A single tryptophan sits on a strand within the binding site of this target, a HicA family toxin from Lichenibacterium ramalinae. The binder is a nanobody, numbered sequentially along its chain. All structures and binding outcomes here are computer predictions, not measurements.

Target: MLTYREFIEILSRHGFTLHRHDDGSHQRWRAEKDGRPILVTVAAHGMNDTIPPGTLASMVRQSELGSSAFRK

Starting nanobody: EVQLQASGGGLVQAGGSLRLSCAASGSISFINTAAWYRQSPGKERELVAKSLGRTTTYADSVKGRFTISNDAAKNTVDLQMNSLKPEDTAVYYCNANVIVDGRGFFDAEDVWGQGTQVTVSS

Predicted starting complex, target first:
């Protein structure tokens, strides 16, 4: 199980940044990979909320980091 | 609300070392990105070092002499400056993208600290 805090900390360690400028209900984390942007959309949640499994699978897929980056 | 406080500046002889620290205060969860800039009189502010994820980037003039590091437990970003030269004399500013959790959900803020003077005498 992962919380939103744990998930965004992993994104941050892999070079994703959050820009405040999205529509307010969804946050867009952005990184560069081979000259193109990678975007992960995260709905606004409290840091300690547990991510539902389907939502987590979707966000992991969007990150292009592979599921192993989010273990442990 | 969120503030950055830069410290550690001072006067040092050429060849010496200083450690600058940038402390974030307020309702902060963690520092997402961090950077140190410097500005000499009559010149434009320039990037010195940047930390993003596991990647660090340095201006060519400081590579091998300066090291940026994060301390997640203290919410600080430090710049270790070794082998200092007179041309490193400047006001140093820290900048960070910080993640906050102040209203039941997280958000990001871009924050600048006040400068700290570094003077290197020959």
């Amino acid at each position: 199980m992962l919380t939103y805090r744990e998930f965004i900390e992993i994104l941050s360690r892999h070079g994703f940044t959050l820009h405040r400028h999205d529509d307010g209900s969804h946050q867009r984390w952005r990184a560069e990979k081979d000259g193109r942007p990678i975007l992960v959309t995260v709905a606004a949640h409290g840091m300690n909320d547990t991510i539902p499994p389907g939502t987590l699978a979707s966000m992991v897929r969007q990150s292009e980091l592979g599921s192993s980056a989010f273990r442990k | 609300e969120v503030q950055l406080q830069a410290s550690g500046g001072g006067l040092v002889q050429a060849g010496g070392s200083l450690r600058l620290s940038c402390a974030a205060s307020g309702s902060i969860s963690f520092i997402n990105t961090a950077a140190w800039y410097r500005q000499s009189p009559g010149k434009e502010r320039e990037l010195v070092a940047k930390s993003l994820g596991r990647t660090t980037t340095y201006a060519d003039s400081v590579k091998g002499r300066f090291t940026i590091s994060n301390d997640a437990a203290k919410n600080t970003v430090d710049l270790q400056m070794n082998s200092l030269k007179p041309e490193d004399t400047a006001v140093y500013y820290c900048n960070a993208n910080v993640i906050v959790d102040g209203r039941g959900f997280f958000d990001a803020e871009d924050v600048w600290g006040q400068g700290t003077q570094v003077t290197v005498s020959s």

Each design is compared with the baseline, the best design so far. Replacements are always in the binder.

## Design 1

CDR1's Ile31 grazes target Ser12, and CDR3's Asp101 packs against target Met47. Are I31L and D101E a good or bad idea for binding?

Result: Bad idea; predicted binding drops sharply. No reliable pose emerges, so the contacts cannot explain why these conservative changes cost so much.

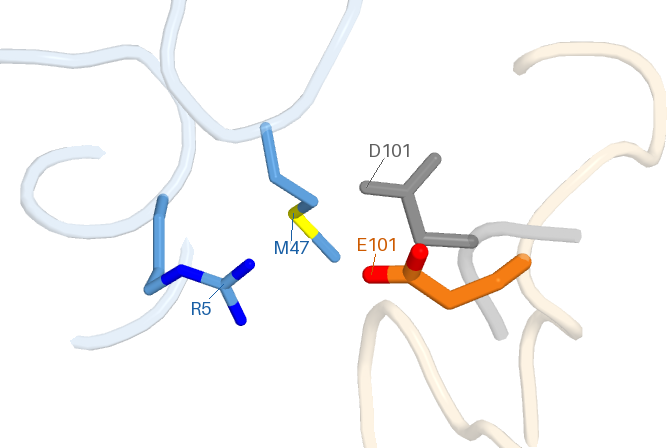
D101E is overlaid on the baseline pose near target Arg5 and Met47, with the old side chain gray, the new one orange and target residues blue. Throughout, dashed lines are the polar contacts of just the one model drawn; the text follows the consensus of the predictions, so the two can differ.

## Design 2

CDR1's Ser29 hydrogen-bonds to target Arg5, while CDR2's Gly53 skims target Ser12, Arg13 and Gly15. What do S29Y and G53Q do to affinity?

Result: They lower predicted affinity greatly. The binder has no dependable placement. Both add bulk, and the end of the target's helix may leave little room beside Gly53.

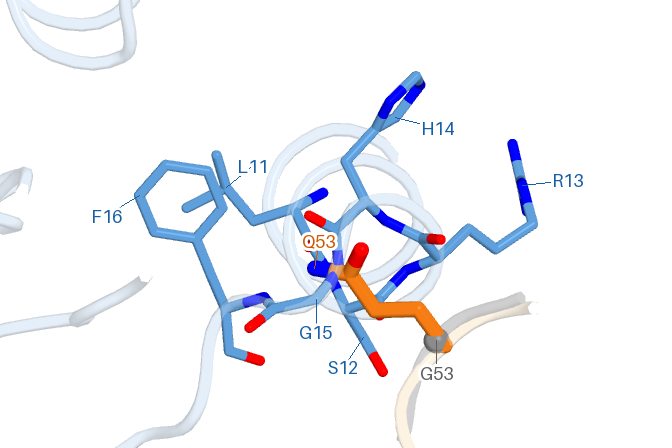
G53Q is overlaid on the baseline pose near target Ser12, Arg13 and Gly15.

## Design 3

In CDR3, Gly104 shares a backbone hydrogen bond with target Gly46, and Phe105 rests on target Ala44 and His45. Would G104Y and F105Y be a gain or a loss?

Result: Neither one, by prediction. Both tyrosines only brush this loop, and the backbone bond disappears. The contacts don't explain why that goes unpunished.

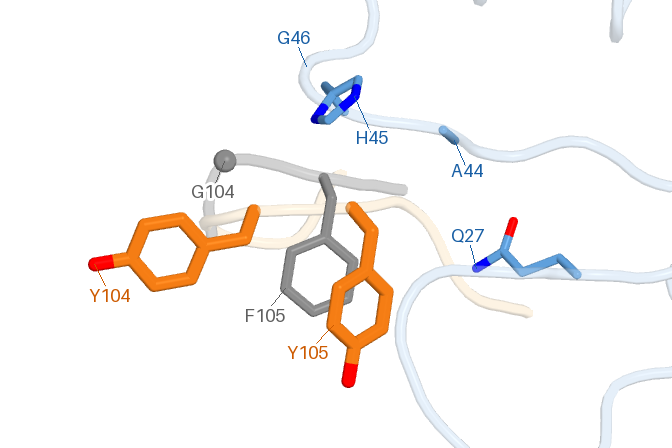
G104Y and F105Y are shown with target Gln27, Ala44, His45 and Gly46.

## Design 4

CDR2's Arg54 makes a backbone hydrogen bond with target Arg13, bringing like charges close. CDR3's Asp107 grazes target Leu18 and Gln27. Are R54L and D107G likely to strengthen binding?

Result: No, they are predicted to be neutral. Leu54 keeps the bond without the repulsion and Gly107 stays marginal, but binder Phe106 stops packing on target Val42. Small effects may cancel.

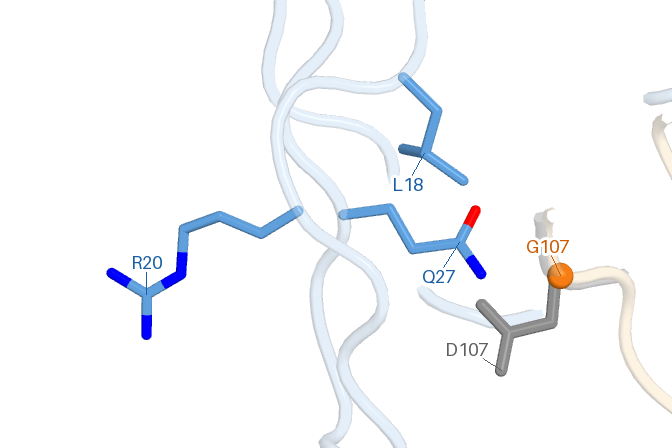
D107G is shown with target Leu18, Arg20 and Gln27.

## Design 5

CDR2's Leu52 lies against target Gly15 and Thr17, next to the lightly touching Gly53. Are L52F and G53M likely to make the binder stickier?

Result: No, it is predicted to be far less sticky. No convincing complex forms. Two larger neighbors may crowd the target's loop.

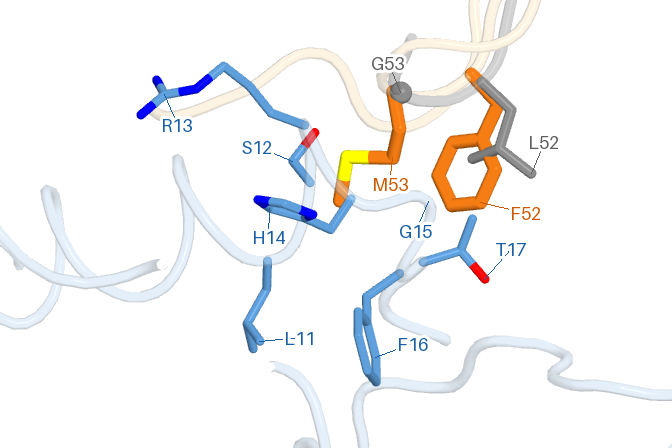
L52F and G53M are overlaid on the baseline pose along target Leu11 through Thr17.

## Design 6

CDR1's Phe30 packs on the target helix at Ile8, Glu9 and Ser12, and Asp101 meets target Met47. Are F30Y and D101T a good or bad idea?

Result: Bad idea; modelled binding falls steeply. The pose is uncertain. A hydroxyl may fit poorly against the helix, or threonine may be a poor substitute for aspartate.

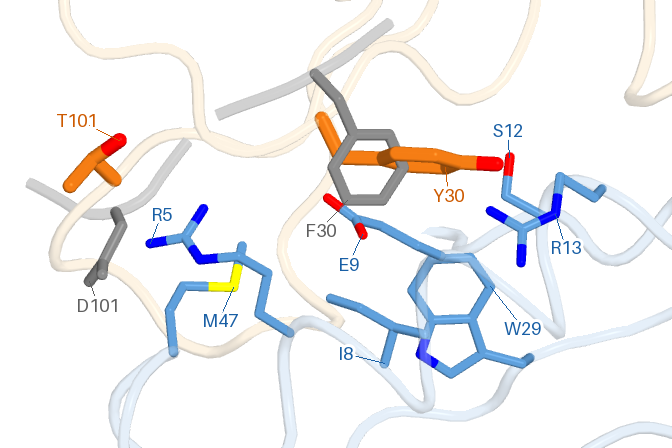
F30Y and D101T are overlaid on the baseline pose near target Ile8, Glu9, Ser12 and Met47.

## Design 7

Leu52 covers target Gly15 and Thr17, while CDR3's Glu109 just reaches target Arg20. What do L52H and E109L do to affinity?

Result: They lower expected affinity. No pose is trustworthy. Histidine makes a greasy contact more polar, and leucine removes a possible attraction to Arg20; either could matter.

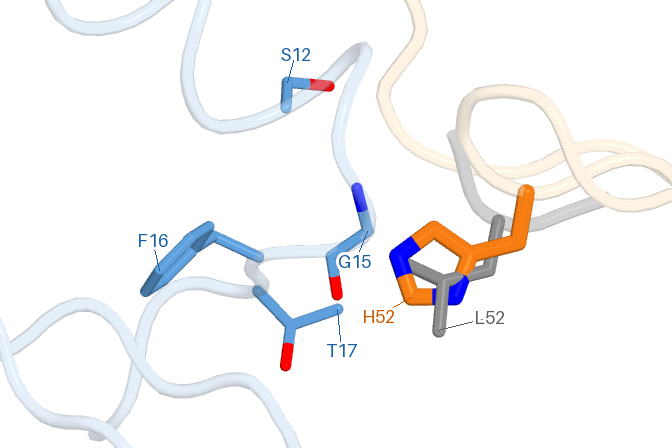
L52H is shown with target Ser12, Gly15, Phe16 and Thr17.

## Design 8

Leu52 again starts on target Gly15 and Thr17, and Glu109 near target Arg20. Would L52T and E109Y be a gain or a loss?

Result: A predicted loss. The placement is again unresolved. This design and the previous one both put a polar residue at 52 and remove the charge at 109, leaving those explanations entangled.

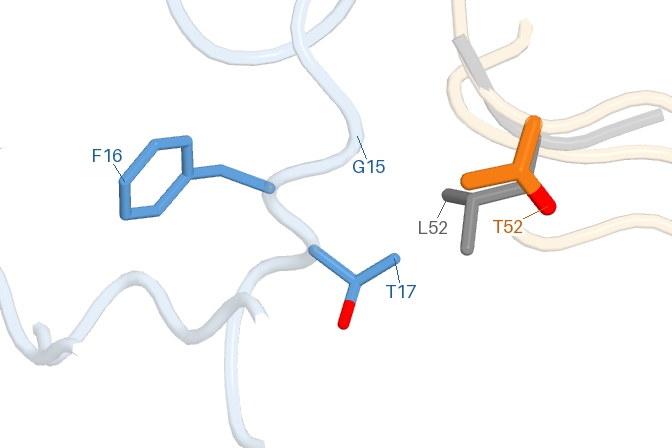
L52T is shown with target Gly15, Phe16 and Thr17.

## Design 9

CDR3's Asn97 brushes target Leu18. Phe106 packs among target Ile8, Leu18, Gln27, Val42 and Met47, its backbone bonding to Gln27 and His45. Are N97A and F106L likely to strengthen binding?

Result: No, they are predicted to weaken it. No firm pose results. Leucine plausibly underfills the ring's pocket, though N97A may contribute.

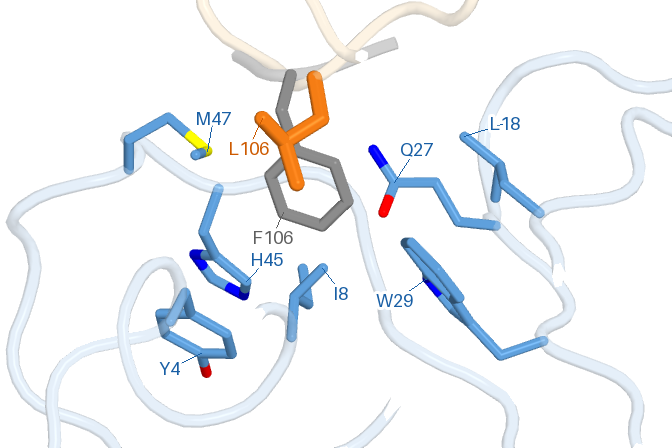
F106L is shown among target Ile8, Leu18, Gln27, Trp29 and Met47.

## Design 10

Arg54 sits close to the like charge of target Arg13, and Phe106 occupies the largely hydrophobic pocket. Are R54L and F106Y likely to make the binder stickier?

Result: Yes, it is predicted to be stickier, and both enter the baseline. Leu54 retains the backbone bond. Tyr106 packs on and hydrogen-bonds to target Trp29, while giving up Val42 packing and the His45 bond. A polar partner for the tryptophan is a plausible benefit, especially as R54L was neutral alongside D107G, but neither replacement is tested alone.

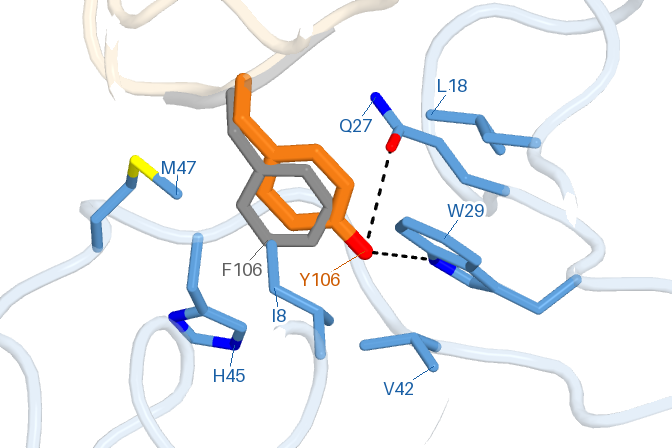
F106Y is shown among target Ile8, Leu18, Gln27, Trp29, Val42, His45 and Met47.

## Design 11

CDR1's Ile28 has no lasting target contact, and Asn97 grazes target Leu18. Are I28N and N97L a good or bad idea?

Result: Bad idea here; computed binding drops. Asn28's backbone bonds to target Arg5, and Leu97 only skims target Thr17. Binder Ser29 loses Arg5, Phe30 loses Ser12, and Asn32 trades its bond to Leu18's backbone for one to Thr17. This CDR1 rearrangement may cost more than it returns.

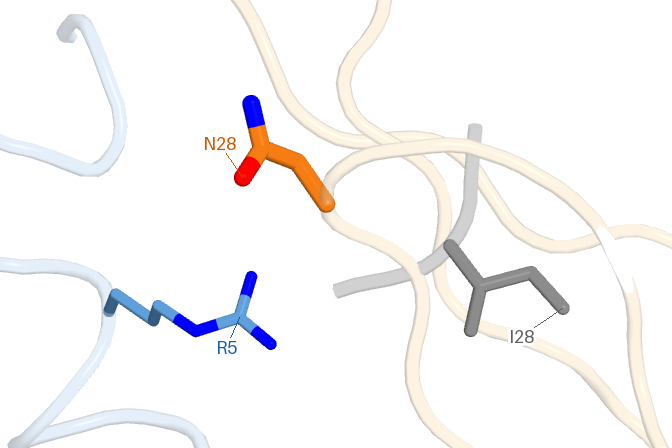
I28N is shown near target Arg5, with the old binder overlaid on the new pose.

## Design 12

Asn97 lightly touches target Leu18, against which CDR3's Ala108 packs. What do N97L and A108G do to affinity?

Result: They raise predicted affinity, and both join the baseline. Leu97 now packs on Leu18, while Gly108 barely reaches it. Binder Tyr106 gains packing and a hydrogen bond at target Val42, though its Gln27 bond and Leu54's Arg13 bond disappear. Removing alanine's methyl may let leucine settle, which would fit its poorer showing with Ala108 present.

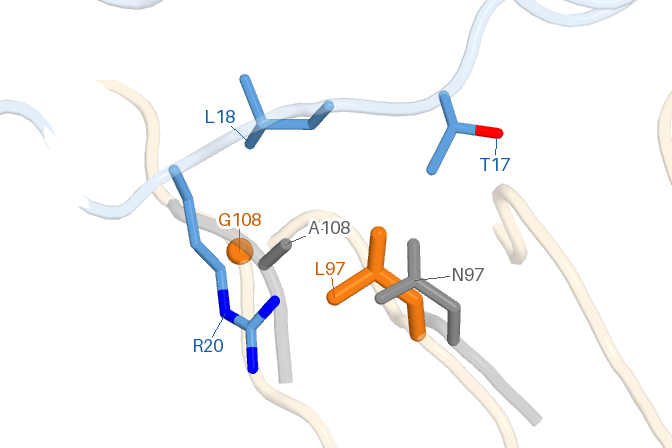
N97L and A108G are shown with target Thr17, Leu18 and Arg20.

## Design 13

Ile28 still lacks a steady partner, and Leu52 packs on target Gly15. Would I28N and L52A be a gain or a loss?

Result: Neither one, as modelled. Asn28 bonds to target Arg5 through backbone and side chain, replacing binder Ser29 there, and packs on Arg5 and Met47. Ala52 only grazes target Thr17, while Leu54 takes over Gly15. Gains in CDR1 may offset thinner packing at 52.

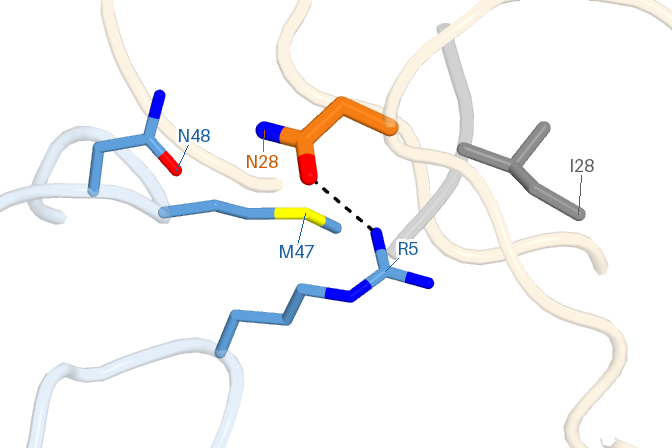
I28N is shown near target Arg5, Met47 and Asn48, with the old binder overlaid on the new pose.

## Design 14

Ser29 hydrogen-bonds to target Arg5, and Asp107 skims target Leu18 and Gln27. Are S29T and D107G likely to strengthen binding?

Result: No, they are expected to weaken it. Thr29 keeps the bond and adds packing on target Arg5 and Met47, but binder Tyr106 loses its bond to Val42's backbone. Both designs containing D107G lose a Val42 contact, suggesting glycine loosens the neighboring ring.

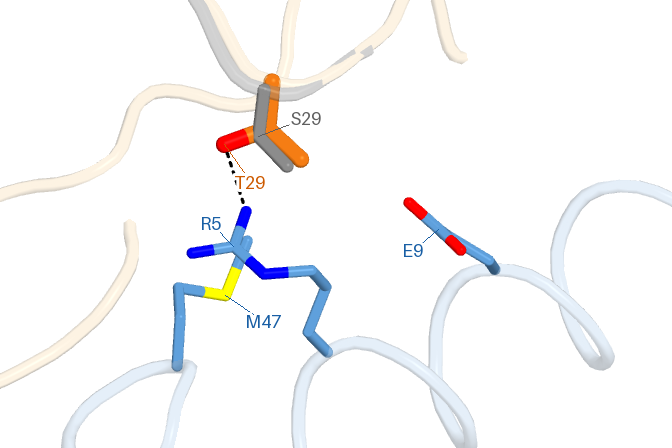
S29T is shown with target Arg5, Glu9 and Met47.

## Design 15

Neither Ile28 nor CDR3's Asp110 touches the target consistently. Are I28N and D110N likely to make the binder stickier?

Result: Yes, it is modelled as stickier, and both enter the baseline. Asn28 takes over target Arg5 from Ser29, bonding through backbone and side chain, and packs on Met47. Asn110 brushes target Arg20, while binder Asn32 and Leu52 gain contact with Thr17. Given its mixed results, I28N seems to depend on its surroundings, and D110N may share the credit.

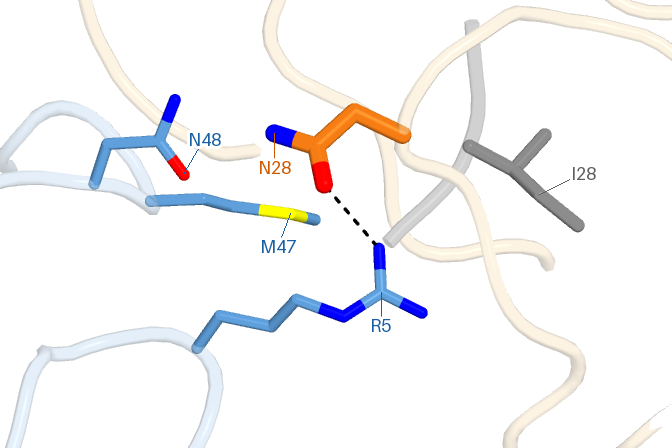
I28N is shown beside target Arg5, Met47 and Asn48, with the old binder overlaid on the new pose.

## Design 16

Phe30 packs on target Ile8, Glu9 and Met47, and Gly53 skims target Ser12, Arg13 and Gly15. Are F30L and G53W a good or bad idea?

Result: Bad idea; predicted binding plunges. No credible pose remains. Every design enlarging Gly53 or replacing Phe30 suffers a large predicted loss, suggesting a tight fit at both, although neither changes alone.

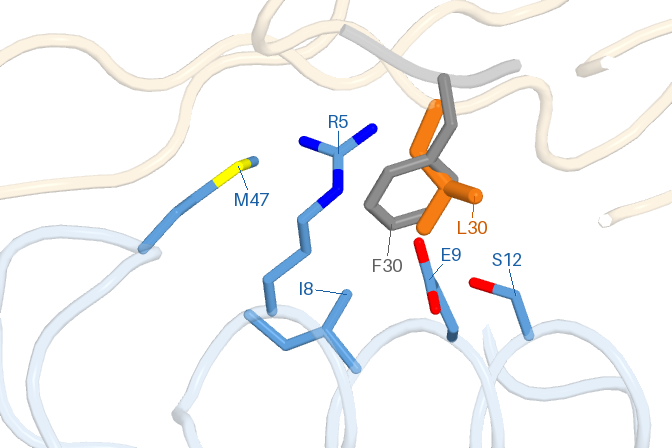
F30L is shown with target Arg5, Ile8, Glu9, Ser12 and Met47.

## What this target wants

Design 15 is the best overall, carrying I28N, R54L, N97L, F106Y, A108G and D110N. It is predicted to bind far better than the start, with moderate confidence in the modelled interface.

Final nanobody: EVQLQASGGGLVQAGGSLRLSCAASGSNSFINTAAWYRQSPGKERELVAKSLGLTTTYADSVKGRFTISNDAAKNTVDLQMNSLKPEDTAVYYCNALVIVDGRGFYDGENVWGQGTQVTVSS

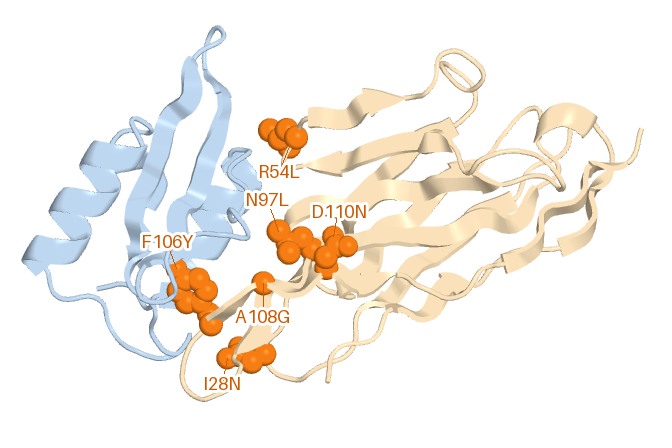
The final complex shows the target in pale blue, the binder in pale orange and side chains differing from the start as orange spheres.

In CDR3, the predictions favor an aromatic ring at 106, preferably tyrosine, nestled among target Ile8, Val42 and Met47 and bonded to Trp29. Binder Ile99 adds hydrophobic packing, and Leu97 suits target Leu18 when paired with Gly108. Binder Asp101, Gly104 and Phe105 hold the target loop from Ala44 to Met47, with tyrosines tolerated at 104 and 105.

In CDR1, they favor Phe30 against the helix, Asn28 facing target Arg5, and Asn32 bonding to target Ser12, Thr17 and the nearby backbone. In CDR2, they favor a modest nonpolar residue at 52, glycine at 53 and an uncharged residue at 54.

With the caveat that every replacement came paired, the predictions argue against bulk at 53, aromatic or polar residues at 52, leucine at 106, glycine at 107, and replacing Phe30, Asp101 or Glu109.